Side-chain swaps in a minibinder against a DUF669 domain-containing protein

Target, a DUF669 domain-containing protein from a marine sediment metagenome: MPFIDMGKEFGNVKEVPLAPEAEYDLRVTDVEEPPGKSYVQATIEITGTDFKNFNHFVNLPNKEKDDRTDEEKSREPGTTAFNKMIFVKRFLVLFGIPFEKNGFNPKDFLGATARAGLTQSVSQNGMRNNNISLPPLPEEG

Starting binder, 67 residues: MKLTYKEIEERKEAIIRAFDLIQKEKPGMTQDKFLQILLQNIPSDDDDDDVEKYYQKVLRIVEGLLQ

Predicted complex (target, then binder):
Amino acid sequence: MPFIDMGKEFGNVKEVPLAPEAEYDLRVTDVEEPPGKSYVQATIEITGTDFKNFNHFVNLPNKEKDDRTDEEKSREPGTTAFNKMIFVKRFLVLFGIPFEKNGFNPKDFLGATARAGLTQSVSQNGMRNNNISLPPLPEEG
Amino acid sequence: MKLTYKEIEERKEAIIRAFDLIQKEKPGMTQDKFLQILLQNIPSDDDDDDVEKYYQKVLRIVEGLLQ
């Protein structure tokens, strides 16, 4: 068959747009903690818009691969375990997700909401995605 | 695979070099915002790669930000 009939709506199919950089109301609609991985993956809905849902990675410190002392860790701003803990805490506070001194429960992500700025970035695989602007912690918590 | 202190310092320096590149073209980019972008686009398991592979991932993100 030389012609493939995709139906009447084929000519009107359009890509679902990413959110332009601005502030939005956000809701966590799904959460996954893949076995053996050092991150929590949250699916984020941009409430009240037709923009694409996006995946957000909450990176966790990989403690099996970082056996440095606390003093050594304190000298490592950037992508170190310390900075990952800071950004985890920013996410939890932003979304009003409960936590204890030593951790949190990823199931508490479901249904959590926040108002935050979104940016756009290009990942290693060439896909564009929205990123969340995580504000600094308001006080020591 | 465990990261040594030297490997951690090399990754920190790679991030600093990348930040200097992007700040030249986007002076409003803060280090805090740049780190957030990196951490949201490089899953934690990928930051365990050797420093050369890690730096290439960082550069890919920088290129996307400069487009």

In the starting model, binder helix 2 lay against target H56, N59, F87, R90 and N131 to L134. The acidic loop after it met target K37, S38, K65 and K84, while helix 1 reached target R68 and helix 3 reached target Q124. All structures and outcomes here reflect computed predictions, not laboratory measurements. Each design was built on, and compared with, the best so far, called the reference.

(1) Q40->P and N41->G changed helix 2. Q40 had rested against target H56 and N131 and hydrogen-bonded to the I132 backbone, while N41 had bonded to target S121 and N131. The variant was predicted to be a far worse binder than the reference. It could not be placed reliably on the target. Both polar side chains were gone, and proline and glycine may also have destabilized the helix.

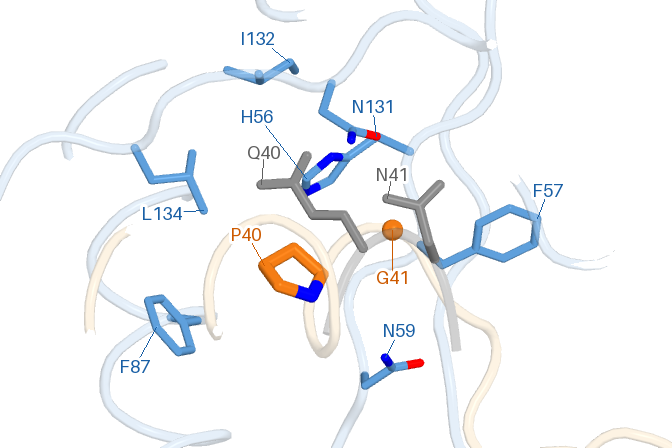
Q40->P and N41->G, with old side chains in gray, new ones in orange, and target residues including H56, N131 and I132 in blue. Only one of the repeated predictions is pictured each time, with dashes for its possible hydrogen bonds; the text follows the consensus of the predictions, so the two can differ.

(2) S44->D replaced a loop serine hydrogen-bonded to target S38, N59, L60 and K84, and R60->K replaced a helix 3 arginine bonded to the target Q124 backbone. With these swaps, predicted binding stayed about the same, and the reference was retained. D44 formed a salt bridge with target K37 and kept the S38 bond, perhaps offsetting the retreat of K60 and the loss of binder I42's backbone bond to target N59.

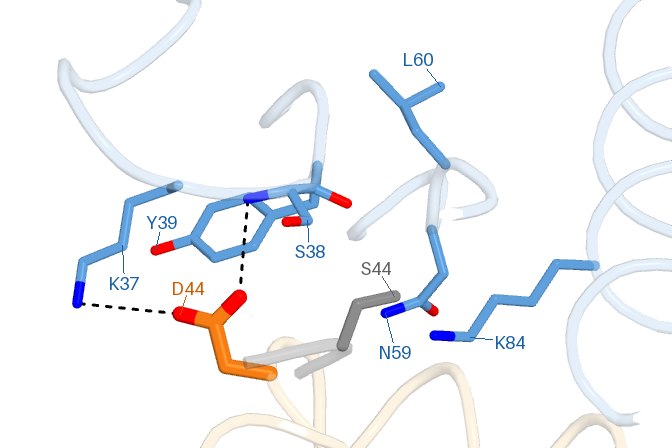
S44->D beside target K37, S38, Y39 and N59.

(3) L3->P altered a loop residue whose backbone bonded to that of target K65, and L35->M altered a helix 2 residue lying against target F87. This design roughly matched the reference in modelled binding and was not adopted. M35 preserved the hydrophobic contact with F87, while P3 made no lasting contact, suggesting that the backbone bond was dispensable.

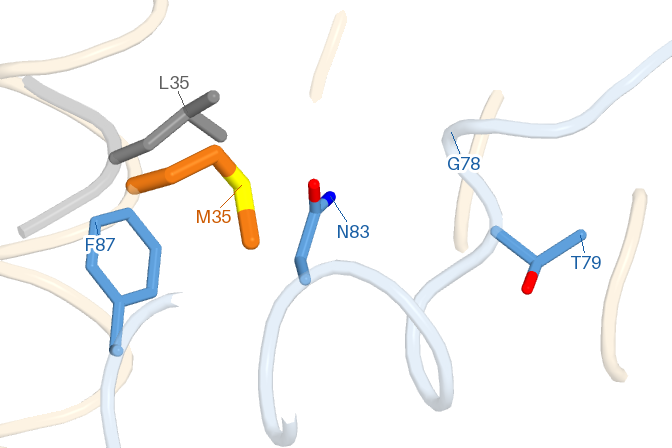
L35->M near target N83 and F87.

(4) D48->T replaced a loop residue salt-bridged to target K65, and L65->W enlarged a helix 3 residue that grazed target Q120 and S121. The result was computed to be a much poorer binder than the reference. No dependable complex emerged. Either the missing charge or the bulky tryptophan could have been responsible.

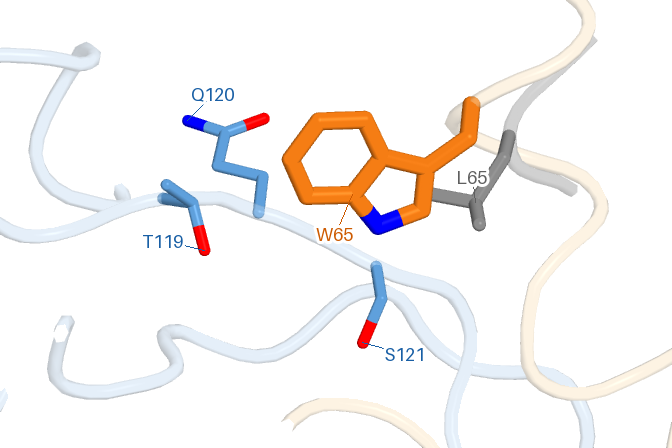
L65->W near target T119, Q120 and S121.

(5) K57->E reversed the charge of a helix 3 residue resting on target Q124. Once it was introduced, the predicted interaction weakened. E57 still touched Q124, and the binder loop even gained contacts with target G36 and S38, so the contacts did not explain the decline.

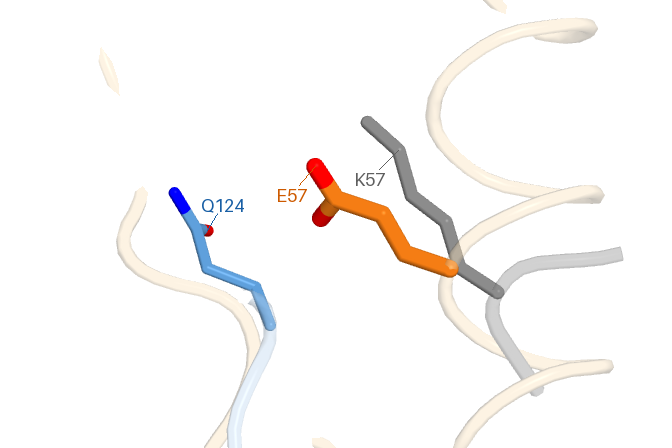
K57->E beside target Q124.

(6) P43->E replaced a loop proline lying against target Y39, and R60->S shortened the residue bonded to the target Q124 backbone. This design was predicted to underperform the reference. E43 still met Y39, but S60 only brushed target S123 and Q124. The lost hydrogen bond or a more flexible loop may have been the cost.

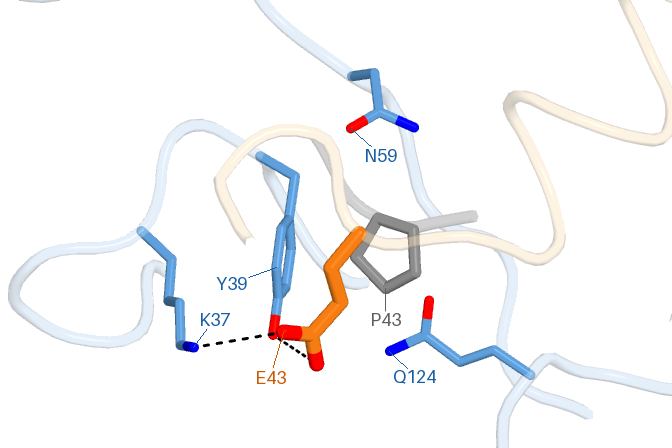
P43->E near target K37, Y39 and N59.

(7) L39->D put a charge in helix 2, where leucine had leaned on target K84 and F87 and bonded through its backbone to N59. The variant was predicted to be a better binder and became the reference. D39 kept the backbone bond and the F87 contact and added a side-chain hydrogen bond to N59, while binder K12 gained a salt bridge with target E76. A small acid probably suited this spot because an amide and a lysine bordered it.

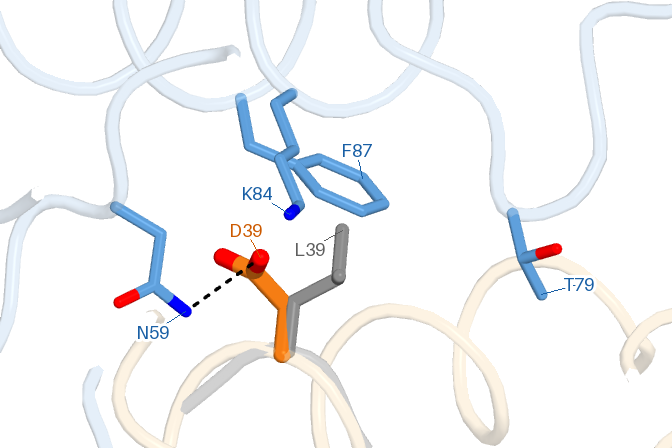
L39->D among target N59, K84 and F87.

(8) I8->T changed a helix 1 residue touching target D66 and R68, and D48->E lengthened a loop residue that by then had no stable partner. With both swaps, the modelled interaction strengthened, and both were carried forward. T8 made no regular contact and E48 only grazed target K84, but binder S44 gained hydrogen bonds to target S38 and N59, as did binder D46 to target G36. The benefit may have come from a better-seated loop.

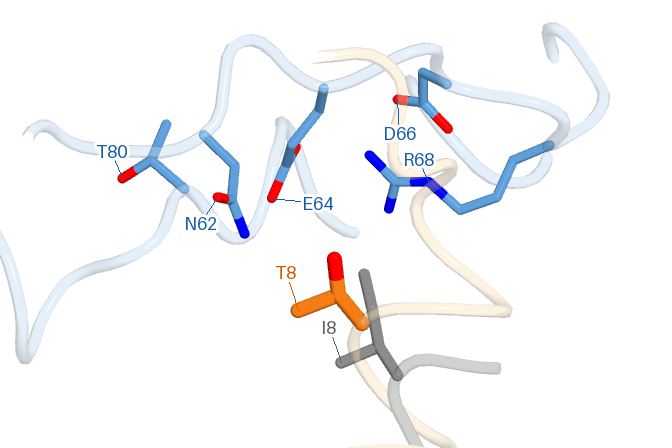
I8->T near target D66, R68 and T80.

(9) Y5->S removed a helix 1 ring resting on target R68, and Q40->W replaced the glutamine that met target H56, N131 and I132. This design fell far short of the reference in predicted binding. S5 lost contact, and W40 kept the I132 backbone bond but left H56. Neighboring binder N41 lost its bonds to target Q124 and N131, suggesting that tryptophan disturbed this polar patch, although the loss of Y5 may also have mattered.

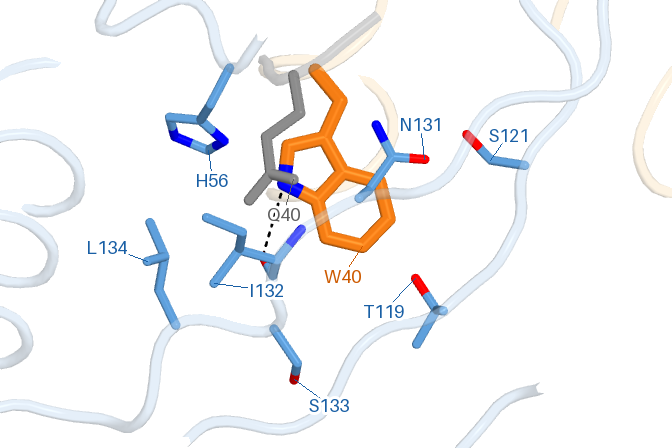
Q40->W among target H56, N131 and I132.

(10) P27->L in helix 1 and E63->K in helix 3 changed residues with no persistent target contact. The variant was computed to be a better binder and became the reference. Neither new residue engaged the target, but binder E9 and E13 gained hydrogen bonds to target T80 and T79, respectively, while binder S44 lost one to target N59. The effect was presumably indirect, perhaps a repositioning of helix 1.

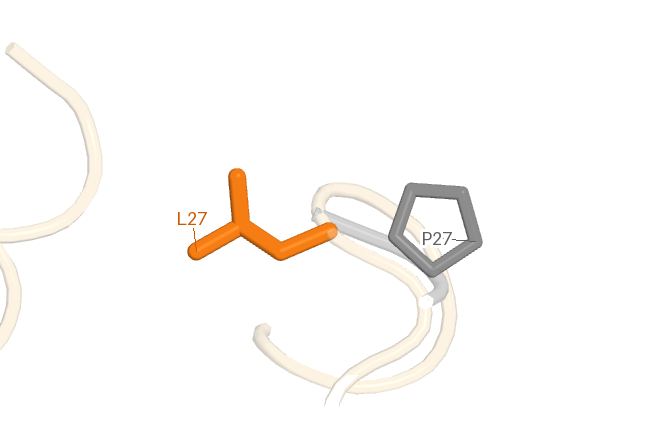
P27->L, with no target residue near enough to be drawn.

(11) E9->Q and E13->L replaced the helix 1 glutamates bonded to target T80 and T79. Once they were introduced, the predicted interaction weakened sharply. Neither new residue held the target, and binder Y5, P43 and S44 lost contacts with target D66, F57 and K84, respectively. Carboxylates readily accept hydrogen bonds from threonines, so one or both glutamates probably helped anchor the helix.

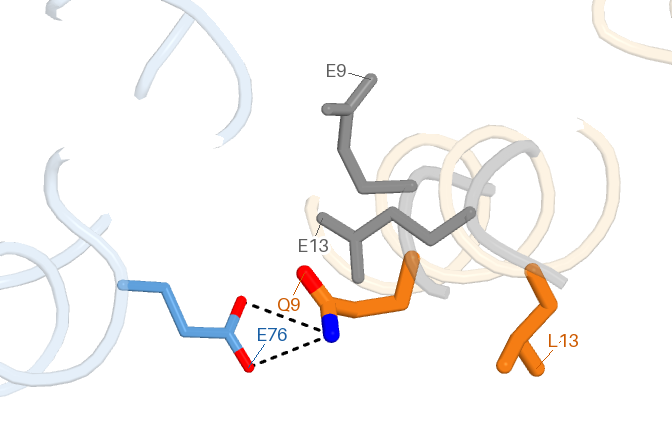
E9->Q and E13->L near target E76, with the old binder laid onto the new pose.

(12) D39->F replaced the aspartate bonded to target N59, and L59->K changed a helix 3 residue with no regular target contact. This design was predicted to underperform the reference by a wide margin. Its position on the target was left uncertain. The ring may have crowded N59 while offering no side-chain hydrogen bond, or the lysine may have disrupted the binder's own packing.

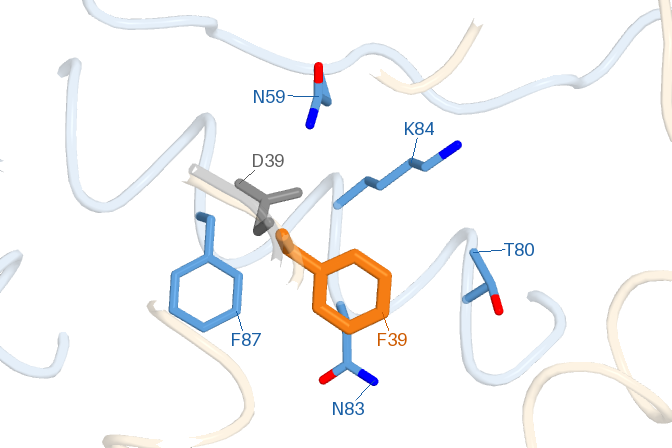
D39->F among target N59, K84 and F87.

(13) E9->D shortened the glutamate bonded to target T80, and D45->N neutralized a loop residue that skimmed target G36, K37 and N62. The variant was modelled as a far worse binder than the reference. N45 settled against target S38, but binder D9 and E13 were detached from target T80 and T79. Aspartate may have lacked the necessary reach, though the loop swap could have contributed.

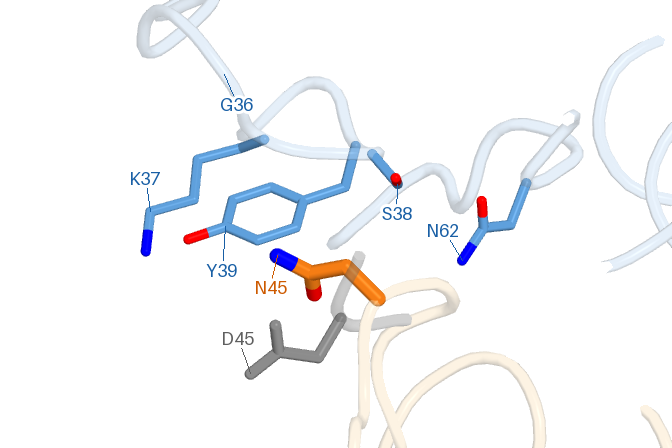
D45->N near target G36, K37, S38 and N62.

(14) D45->E and D46->H changed adjacent loop residues, the first in light contact around target K37 and the second bonded through its backbone to target K65. With these swaps, the computed interaction weakened greatly. E45 formed a salt bridge with target K37 and H46 met target Q124, but binder Y5 and E9 lost their hold on target D66 and T80. The rearranged loop may have gained its contacts at the expense of helix 1.

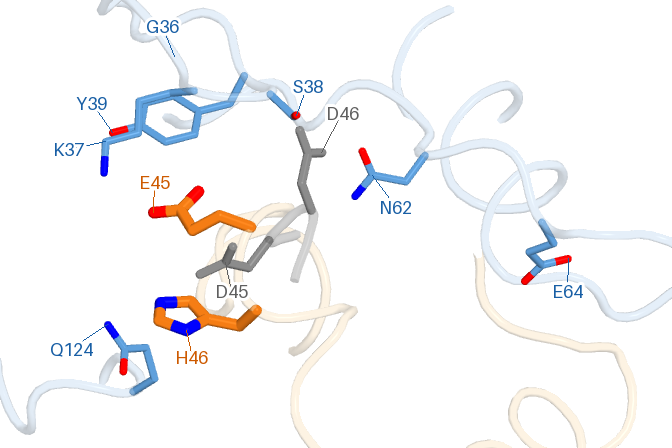
D45->E and D46->H near target K37, S38 and Q124.

(15) D32->N neutralized the helix 2 residue salt-bridged to target R90. This design fell far below the reference in predicted binding. N32 kept only a hydrogen bond to R90, and binder E9 left target T80 for a position near the like-charged target E76. Because this lone swap barely changed side-chain size, the charge was probably what mattered.

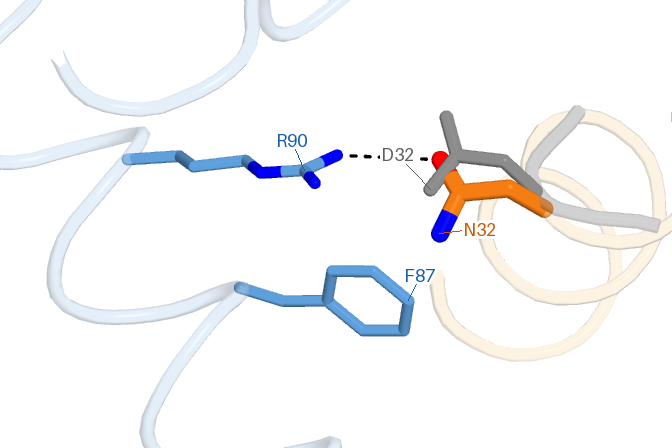
D32->N beside target F87 and R90.

(16) Q23->M changed a helix 1 residue without a stable target contact, and R60->N replaced the arginine that touched target G126 and bonded to the Q124 backbone. The variant was predicted to be a better binder and became the reference. M23 made no lasting contact, while N60 kept the Q124 bond. Binder N41 and I61 gained contacts with target V122 and S123, and binder S44 regained its bond to target N59. The shorter residue may have let helix 3 sit closer, although neither swap was tested alone.

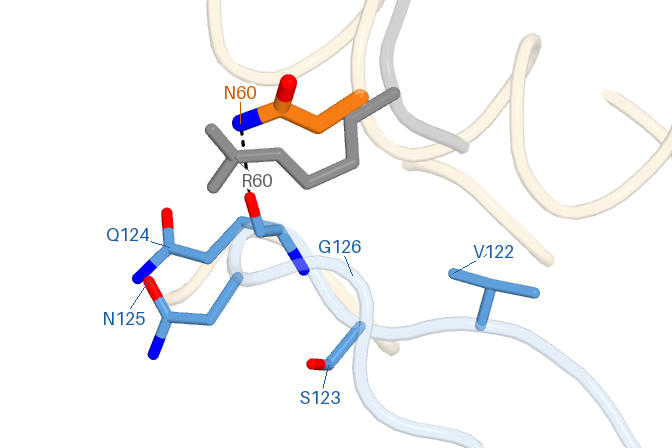
R60->N beside target V122, S123, Q124 and G126.

Design 16 was the best overall, with a confidently modelled interface and far better predicted binding than the start. It carried I8->T, Q23->M, P27->L, L39->D, D48->E, R60->N and E63->K.

Final binder: MKLTYKETEERKEAIIRAFDLIMKEKLGMTQDKFLQILDQNIPSDDDEDDVEKYYQKVLNIVKGLLQ

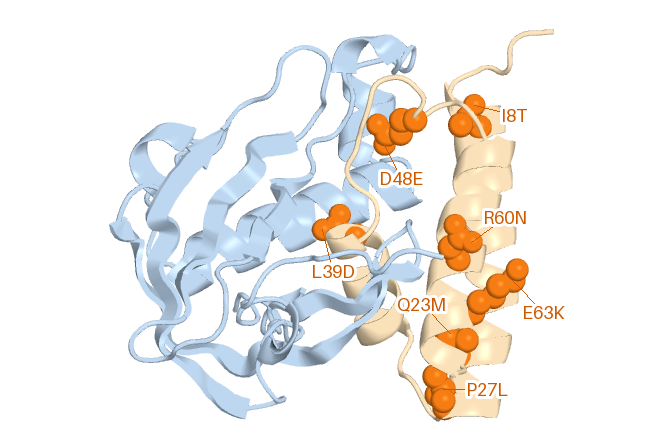
The final complex, with the target in pale blue, the binder in pale orange, and side chains that differ from the start as orange spheres.

Overall, the predictions favored a largely polar binder with well-placed acids. Single swaps supported aspartate at binder position 32 facing target R90, aspartate at 39 facing target N59, and lysine over glutamate at 57. Paired swaps suggested keeping binder Q40 and N41 against the target strand around N131, glutamate at 9 to reach target T80, and a residue at 60 that bonds to the target Q124 backbone. Leucine or methionine at 35 covered target F87. In the final binder loop, P43 lay against target Y39 and F57, S44 bonded to target S38, N59 and K84, and E48 and D49 paired with target K84 and K65.

The predictions disfavored neutralizing binder D32 and, with the uncertainty of paired swaps, helix breakers at 40 and 41, large aromatics at 39, 40 or 65, and changes that detached helix 1 from target T80, even when they added a salt bridge elsewhere.